A helical minibinder against the ATP synthase epsilon chain

The surface this binder covered lay on the epsilon chain of ATP synthase from Bacillota. It comprised a largely hydrophobic face of strands with flanking loops, and a separate patch where a loop ran into a helix. The binder was a chain of 82 residues forming three helices. Nothing was tested at the bench, so all structures and effects on binding described here were model predictions.

Target sequence: METFYLNVTEMDRIFFQGRCRQIQFTASDGMYGVMPHHENMVIAVYAGTLRIQKEDGQWLEGVTGAGFLQIIHNRALMIVDTVERPEDIDRQRAQEAYERAREQLRQKNSMIEYELNKANLARAMARLKMTSRYGERK

Starting binder sequence: RLWRLWLRYLRKQGIDPELIKKLEKKYEKYEKAYVKADKEAVDAKTEKDKKKARKKQKKVGEKYHKAFYKDMYKVTEERWKR

Structure prediction before any mutation:
Amino acid sequence: METFYLNVTEMDRIFFQGRCRQIQFTASDGMYGVMPHHENMVIAVYAGTLRIQKEDGQWLEGVTGAGFLQIIHNRALMIVDTVERPEDIDRQRAQEAYERAREQLRQKNSMIEYELNKANLARAMARLKMTSRYGERK
Amino acid sequence: RLWRLWLRYLRKQGIDPELIKKLEKKYEKYEKAYVKADKEAVDAKTEKDKKKARKKQKKVGEKYHKAFYKDMYKVTEERWKR
Repeated sequence: METFYLNVTEMDRIFFQGRCRQIQFTASDGMYGVMPHHENMVIAVYAGTLRIQKEDGQWLEGVTGAGFLQIIHNRALMIVDTVERPEDIDRQRAQEAYERAREQLRQKNSMIEYELNKANLARAMARLKMTSRYGERK
Repeated sequence: RLWRLWLRYLRKQGIDPELIKKLEKKYEKYEKAYVKADKEAVDAKTEKDKKKARKKQKKVGEKYHKAFYKDMYKVTEERWKR
């Protein structure tokens, strides 16, 4: 099975480092997928779900904040401001973040605040969805 | 925001400090203009002035976006040749 090397980091912490079959992440127009031998590019990563299919075919999931993905010579580097594993997400805190962002968006202040809270909302929704799926497994 | 994350990464990679300084100054200038236009829109007393400020803010944001991703692609492409 064809693979490529992927590094996903949160500033100084490594979230994933190794060969993978594909990576799926949130881009500006929805979920975006990268397969082996993708052309060289740089693309924005938006707050939302991250899915990595490891070399063995198993999936690793997470929730990211904003960042970017670089692809150079069949190697990928993703740098994001935050990234969490499903088991590390505190559902209560995610629910509180969701409610705060939703309320702040209703207040319609500045465009800067709007953009920030929209990103916060997207991340909170992804965190809640992720915890629901993993909290109900088994 | 993203430009700070990207420039921090470049520093860790040992990219030319003078290039990083030049890019930082460029992105700070865009950021200041965007924040200023946002404040003008929030403080506007008429819909005409508010709309004018939002148009200016949108143009600054678009120029920043184009410049930032063009710069990232160029730097990435140069590393690719190595």

At the start, binder helices 1 and 3 lay across the strands around target Phe68, while helix 2 and the early part of helix 3 met target Ser110, Met111 and Ile112. Each variant was made from the running best, initially the starting design, and compared with it.

The first variant changed binder tyrosine 34 to asparagine and tyrosine 69 to tryptophan. Tyr34, on helix 2, had rested against target Ile112 and hydrogen-bonded to Glu115, while Tyr69, on helix 3, had covered target Ile43 and Ala44. The variant ranked far worse and was dropped. The model could not place it reliably on the target. Asparagine may have been too short or tryptophan too bulky, but the two effects could not be separated.

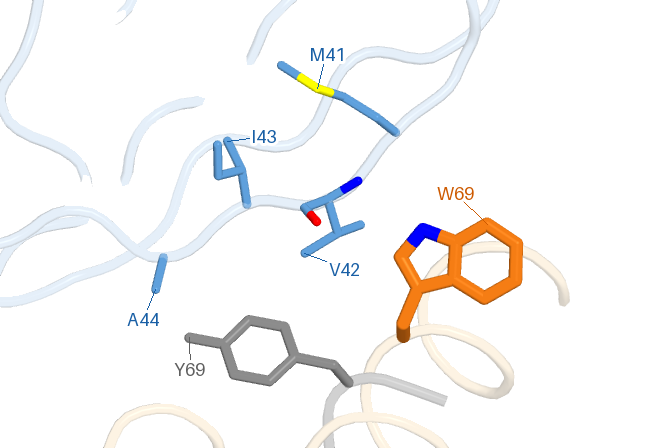
Binder tyrosine 69 to tryptophan beside target Met41, Val42, Ile43 and Ala44, with the old side chain gray, the new one orange and target residues blue. Only one of the repeated predictions is pictured each time, with dashes for its possible hydrogen bonds; the description keeps to bonds found in a majority of the models.

Next, binder glutamine 57, which touched target Met111 from helix 3, was changed to phenylalanine. This ranked better and became the running best. The ring reached target Ile112 and Glu115 as well as Met111. Nearby, binder Asp38 gained a hydrogen bond to the backbone of target Ile112, although binder Val35 eased away from that residue. A broad nonpolar ring probably covered the methionine and isoleucine better than a polar amide had.

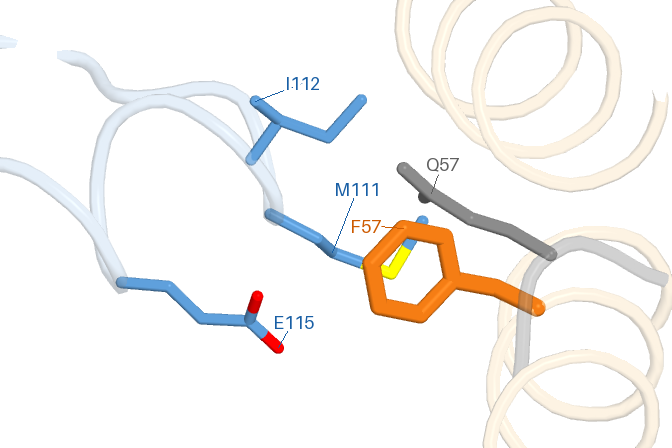
Binder glutamine 57 to phenylalanine, with target Met111, Ile112 and Glu115.

Binder aspartate 38, on helix 2, was then changed to valine. It had hydrogen-bonded to target Ser110 and to the backbone of Met111 and Ile112. By the model, the variant was far less likely to bind, and it was discarded. No dependable complex emerged. Backbone NH groups at the start of a helix lack partners within it, and a carboxylate can cap them. Valine cannot, which likely explained the loss.

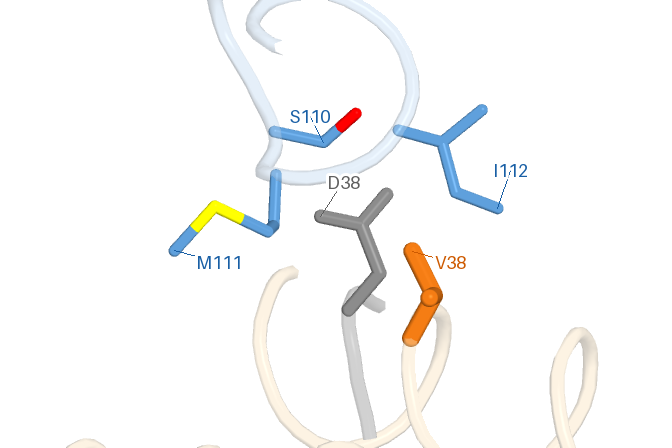
Binder aspartate 38 to valine, with target Ser110, Met111 and Ile112.

Another helix 2 mutation took binder valine 35, which only grazed target Ile112, to isoleucine. The ranking hardly moved, and valine stayed. The longer side chain did settle against Ile112, but that extra contact apparently added little.

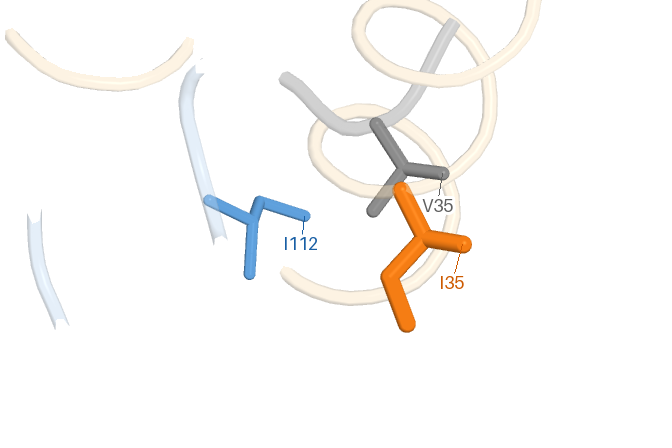
Binder valine 35 to isoleucine, with target Ile112.

Binder leucine 2 to histidine came paired with alanine 37 to leucine. Leu2, on helix 1, had lain over target Ala66 and Gly67, and Ala37, on helix 2, had brushed target Met111. The variant ranked about level with the running best and was not kept. His2 retained the old contacts and hydrogen-bonded to the Gly67 backbone, while Leu37 still only skimmed Met111. Binder Phe57 lost touch with target Glu115, so small gains and losses may have cancelled.

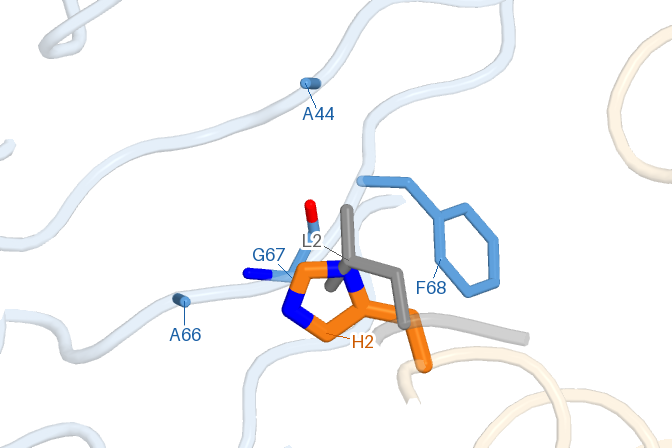
Binder leucine 2 to histidine, with target Ala44, Ala66, Gly67 and Phe68.

On helix 3, binder tyrosine 73 was changed to leucine, replacing a ring that had leaned on target Asn40 and Met41. The model rated it about as likely to bind, so tyrosine remained. Leucine touched target Met41 and Val42 instead, seemingly trading one modest contact for another.

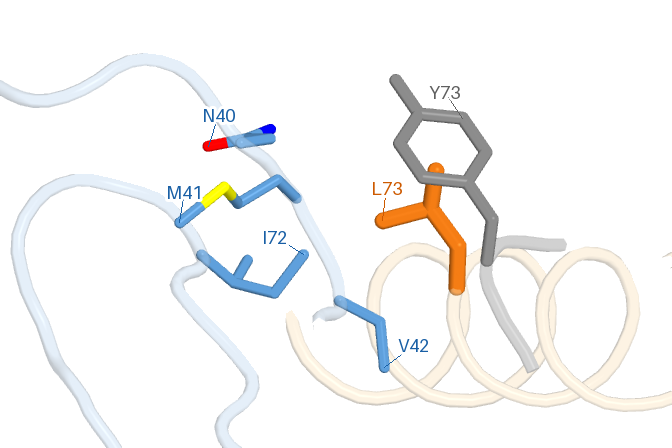
Binder tyrosine 73 to leucine, with target Asn40, Met41, Val42 and Ile72.

The following variant combined binder lysine 12 to glutamate with phenylalanine 57 to leucine. Lys12, on helix 1, had formed a salt bridge with target Asp12, and Phe57 had spanned target Met111, Ile112 and Glu115. It ranked worse and was set aside. Glu12 put a negative charge beside the target's aspartate, Leu57 reached only Met111, and binder Arg54 lost contact with that methionine. Repulsion, lost coverage or both could have been responsible.

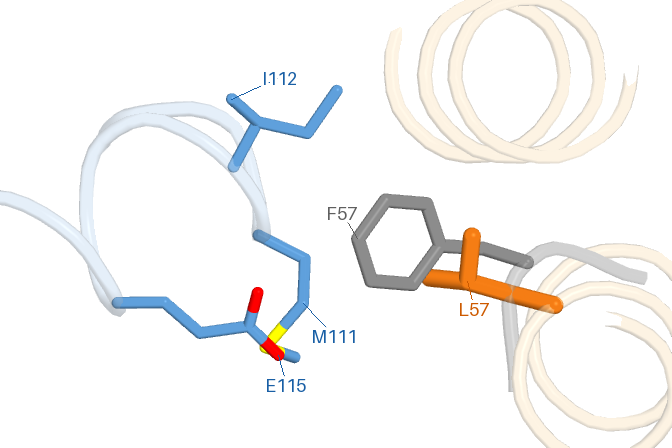
Binder phenylalanine 57 to leucine, with target Met111, Ile112 and Glu115.

Binder leucine 2, over target Ala66 and Gly67, was next changed to isoleucine. The ranking was essentially unchanged, and leucine was retained. Isoleucine added contact with target Phe68, and binder Leu5 reached target Asp81. Together with the histidine result, this suggested a tolerant position at the tip of the helix.

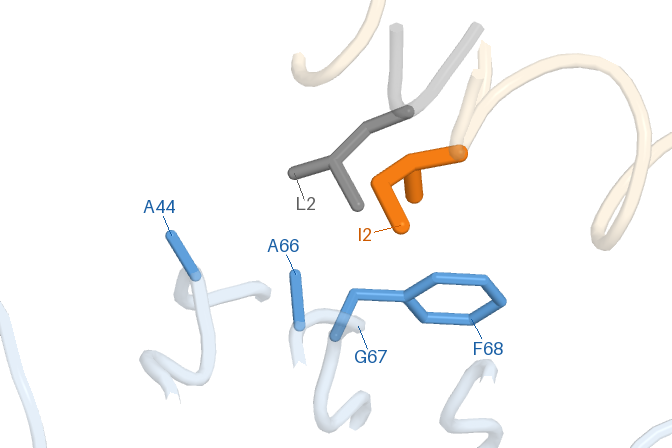
Binder leucine 2 to isoleucine, with target Ala44, Ala66, Gly67 and Phe68.

Near the end of helix 3, binder tryptophan 80 was changed to histidine. It had sat against target Ile72 and His73 and hydrogen-bonded to the latter. The variant ranked much the same and was not carried forward. Histidine touched both residues without the hydrogen bond, implying that neither the bond nor the larger ring was essential.

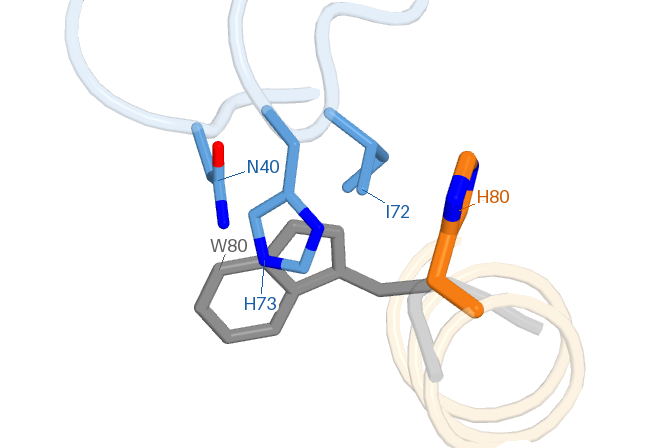
Binder tryptophan 80 to histidine, with target Asn40, Ile72 and His73.

Binder phenylalanine 57 to leucine was then made alone, removing the ring that met target Met111, Ile112 and Glu115. By the model this design was less likely to bind, and phenylalanine stayed. Leucine again reached only Met111, and binder Arg54 again lost that contact. Glutamine and leucine had now both trailed phenylalanine, suggesting that the site needed the ring's reach and that hydrophobicity alone was insufficient.

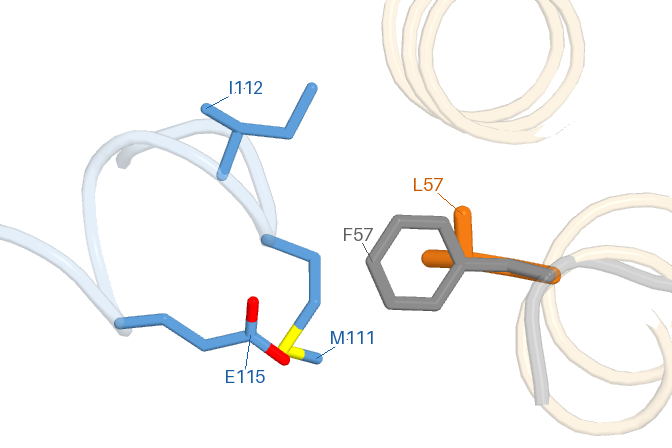
Binder phenylalanine 57 to leucine as a single mutation, with target Met111, Ile112 and Glu115.

On helix 1, binder arginine 8, then only lightly touching target Met11, was changed to lysine. This made no real difference to the ranking, and arginine was kept. Lys8 lay more closely against Met11, and binder Lys12 hydrogen-bonded to that residue's backbone. Both side chains are long and positive, which probably made them interchangeable here.

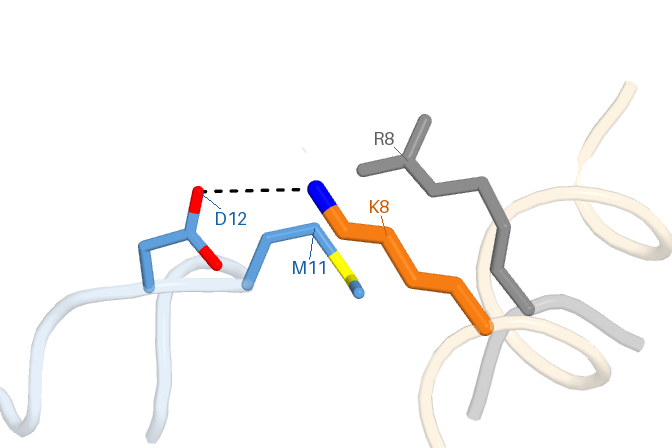
Binder arginine 8 to lysine, with target Met11 and Asp12.

Two helix 3 mutations followed, binder histidine 65 to glutamine and arginine 79 to leucine. Neither old residue had consistently touched the target. The pair ranked better and joined Phe57 in the running best. The new residues made no lasting contact either, but others shifted. Binder Phe68 met the target's own Phe68, and binder Tyr69 hydrogen-bonded to the backbone of target Ala44. Binder Leu5 traded target Val80 for Asp81, and binder Leu2 left target Ala66. The effect was presumably indirect, perhaps through how the helices sat together, and neither mutation could be credited alone.

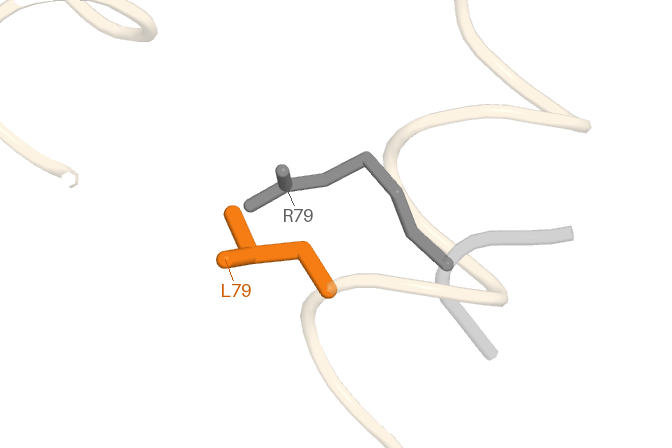
Binder arginine 79 to leucine, with no target residue near enough to be drawn.

Binder arginine 8 to glycine was then combined with lysine 12 to arginine. In this running best, both old residues formed salt bridges with target Asp12. The variant ranked about the same and was not adopted. Gly8 made no sustained contact, while Arg12 lay against Asp12 and hydrogen-bonded to the backbone of target Met11. The Arg8 salt bridge thus seemed dispensable, at least with arginine at binder position 12.

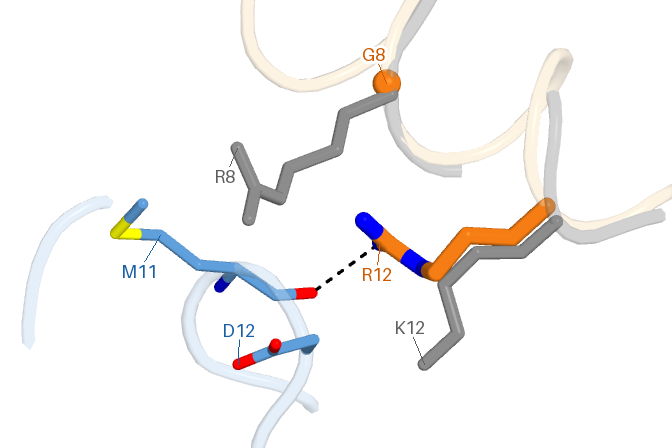
Binder arginine 8 to glycine and lysine 12 to arginine, with target Met11 and Asp12.

Binder lysine 12 to arginine appeared again, now with isoleucine 15 to alanine. Lys12 had paired with target Asp12, whereas Ile15 sat in a loop without regular target contact. Again the ranking held steady, and the running best stood. Arg12 kept the salt bridge and bonded to the target's Met11 backbone, while Ala15 stayed clear. Some helix 3 contacts dropped away, including binder Tyr69's hydrogen bond, without evident net cost.

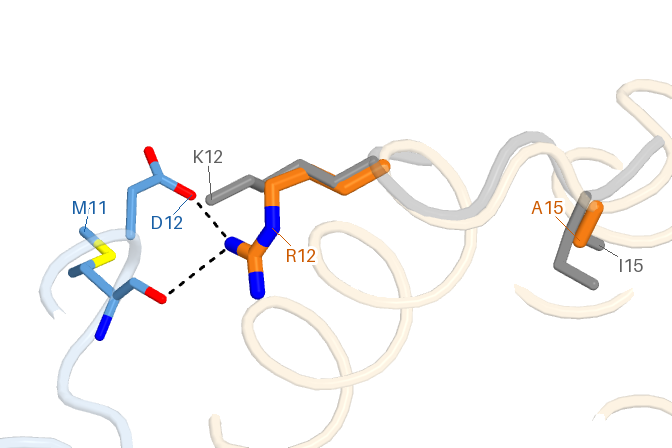
Binder lysine 12 to arginine and isoleucine 15 to alanine, with target Met11 and Asp12.

The next variant changed binder aspartate 38 to proline and glutamate 77 to aspartate. Asp38 had hydrogen-bonded to target Ser110 and the Met111 and Ile112 backbone, and Glu77, on helix 3, had touched target Ile72 and His73. It ranked far worse and was rejected. The model found no convincing placement. Proline lacks the carboxylate and disrupts helices, so the valine result made position 38 the likelier cause, though Asp77 may have contributed.

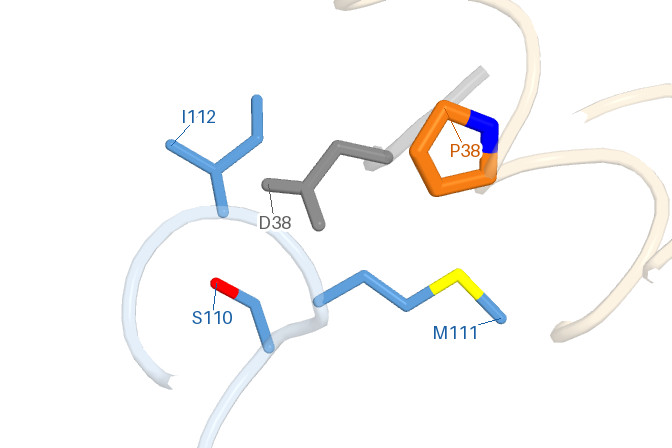
Binder aspartate 38 to proline, with target Ser110, Met111 and Ile112.

Binder tryptophan 6, resting on target Phe68 from helix 1, was changed to threonine. The model judged the variant less likely to bind, so tryptophan remained. Threonine still touched Phe68, but binder Leu5 lost target Ile79, and binder Tyr69 lost target Ile43 and its bond to Ala44 while moving onto target Phe68. The large ring had probably both covered the strand face and held its neighbours in position.

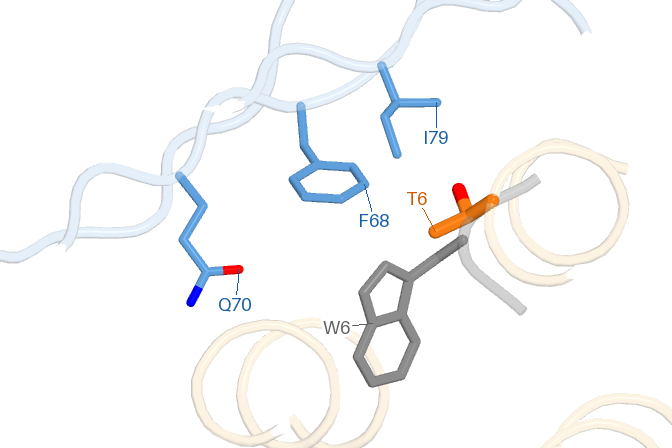
Binder tryptophan 6 to threonine, with target Phe68, Gln70 and Ile79.

Binder lysine 12 to arginine was also made by itself, at the salt bridge with target Asp12. It ranked on a par with the running best, which kept its lysine. Arginine preserved the bridge and added the hydrogen bond to the target's Met11 backbone, so either positive residue appeared to serve.

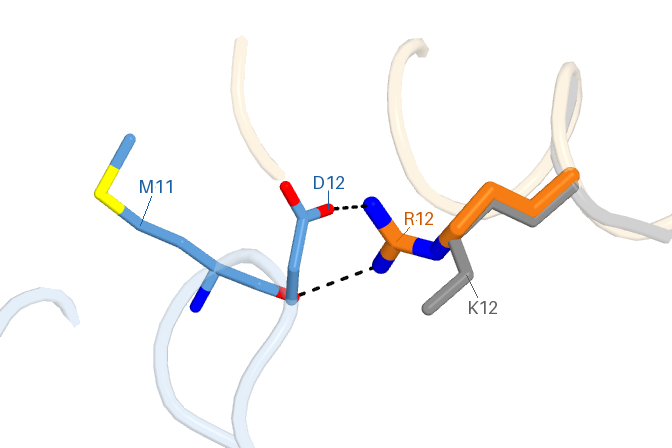
Binder lysine 12 to arginine, with target Met11 and Asp12.

Binder tyrosine 9 was changed to alanine, removing a helix 1 ring that had covered target Leu77 and Ile79. This ranked worse and was not kept. Alanine scarcely reached Ile79. Binder Arg8 also lost its salt bridge, and the binder's and target's Phe68 rings parted. A methyl group was probably too small to cover these hydrophobic strand residues.

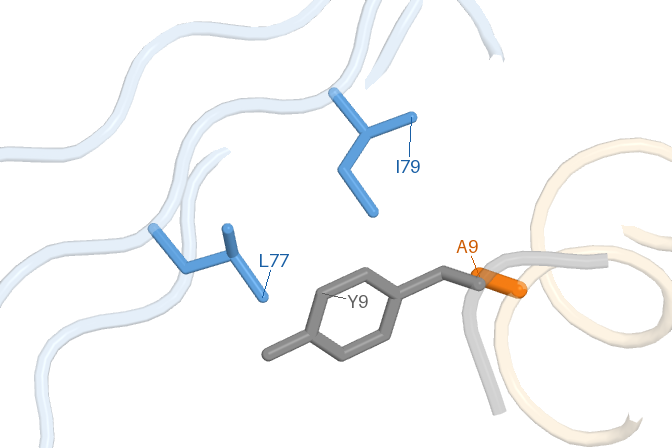
Binder tyrosine 9 to alanine, with target Leu77 and Ile79.

The best design overall therefore carried glutamine 57 to phenylalanine, histidine 65 to glutamine and arginine 79 to leucine. It ranked far better than the start, and its predicted interface was confident.

Final binder sequence: RLWRLWLRYLRKQGIDPELIKKLEKKYEKYEKAYVKADKEAVDAKTEKDKKKARKKFKKVGEKYQKAFYKDMYKVTEELWKR

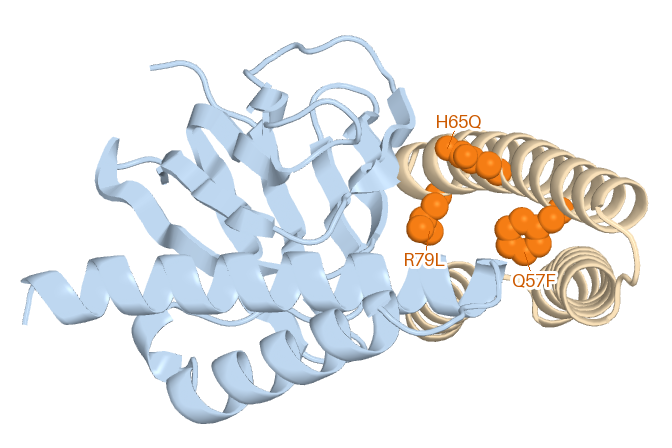
The whole final complex, with the target pale blue, the binder pale orange and side chains that differ from the start as orange spheres.

At the target's loop-to-helix patch, the predictions favored aspartate at binder position 38, hydrogen-bonding to target Ser110 and the Met111 and Ile112 backbone, with phenylalanine at binder position 57 spanning Met111, Ile112 and Glu115. On the strand face they favored large aromatics, with binder Trp6 on target Phe68 and binder Tyr9 on target Leu77 and Ile79. Binder Tyr34 and Tyr69 looked worth keeping, and Gln65 and Leu79 helped without direct contact, though each pair was only changed together.

Binder positions 2, 8, 35, 73 and 80 tolerated the substitutions tried. Lysine or arginine at binder position 12 suited target Asp12, while glutamate there was suspect but never tested alone. Above all, the predictions weighed against removing the carboxylate at binder position 38 or shrinking the rings at positions 6, 9 and 57.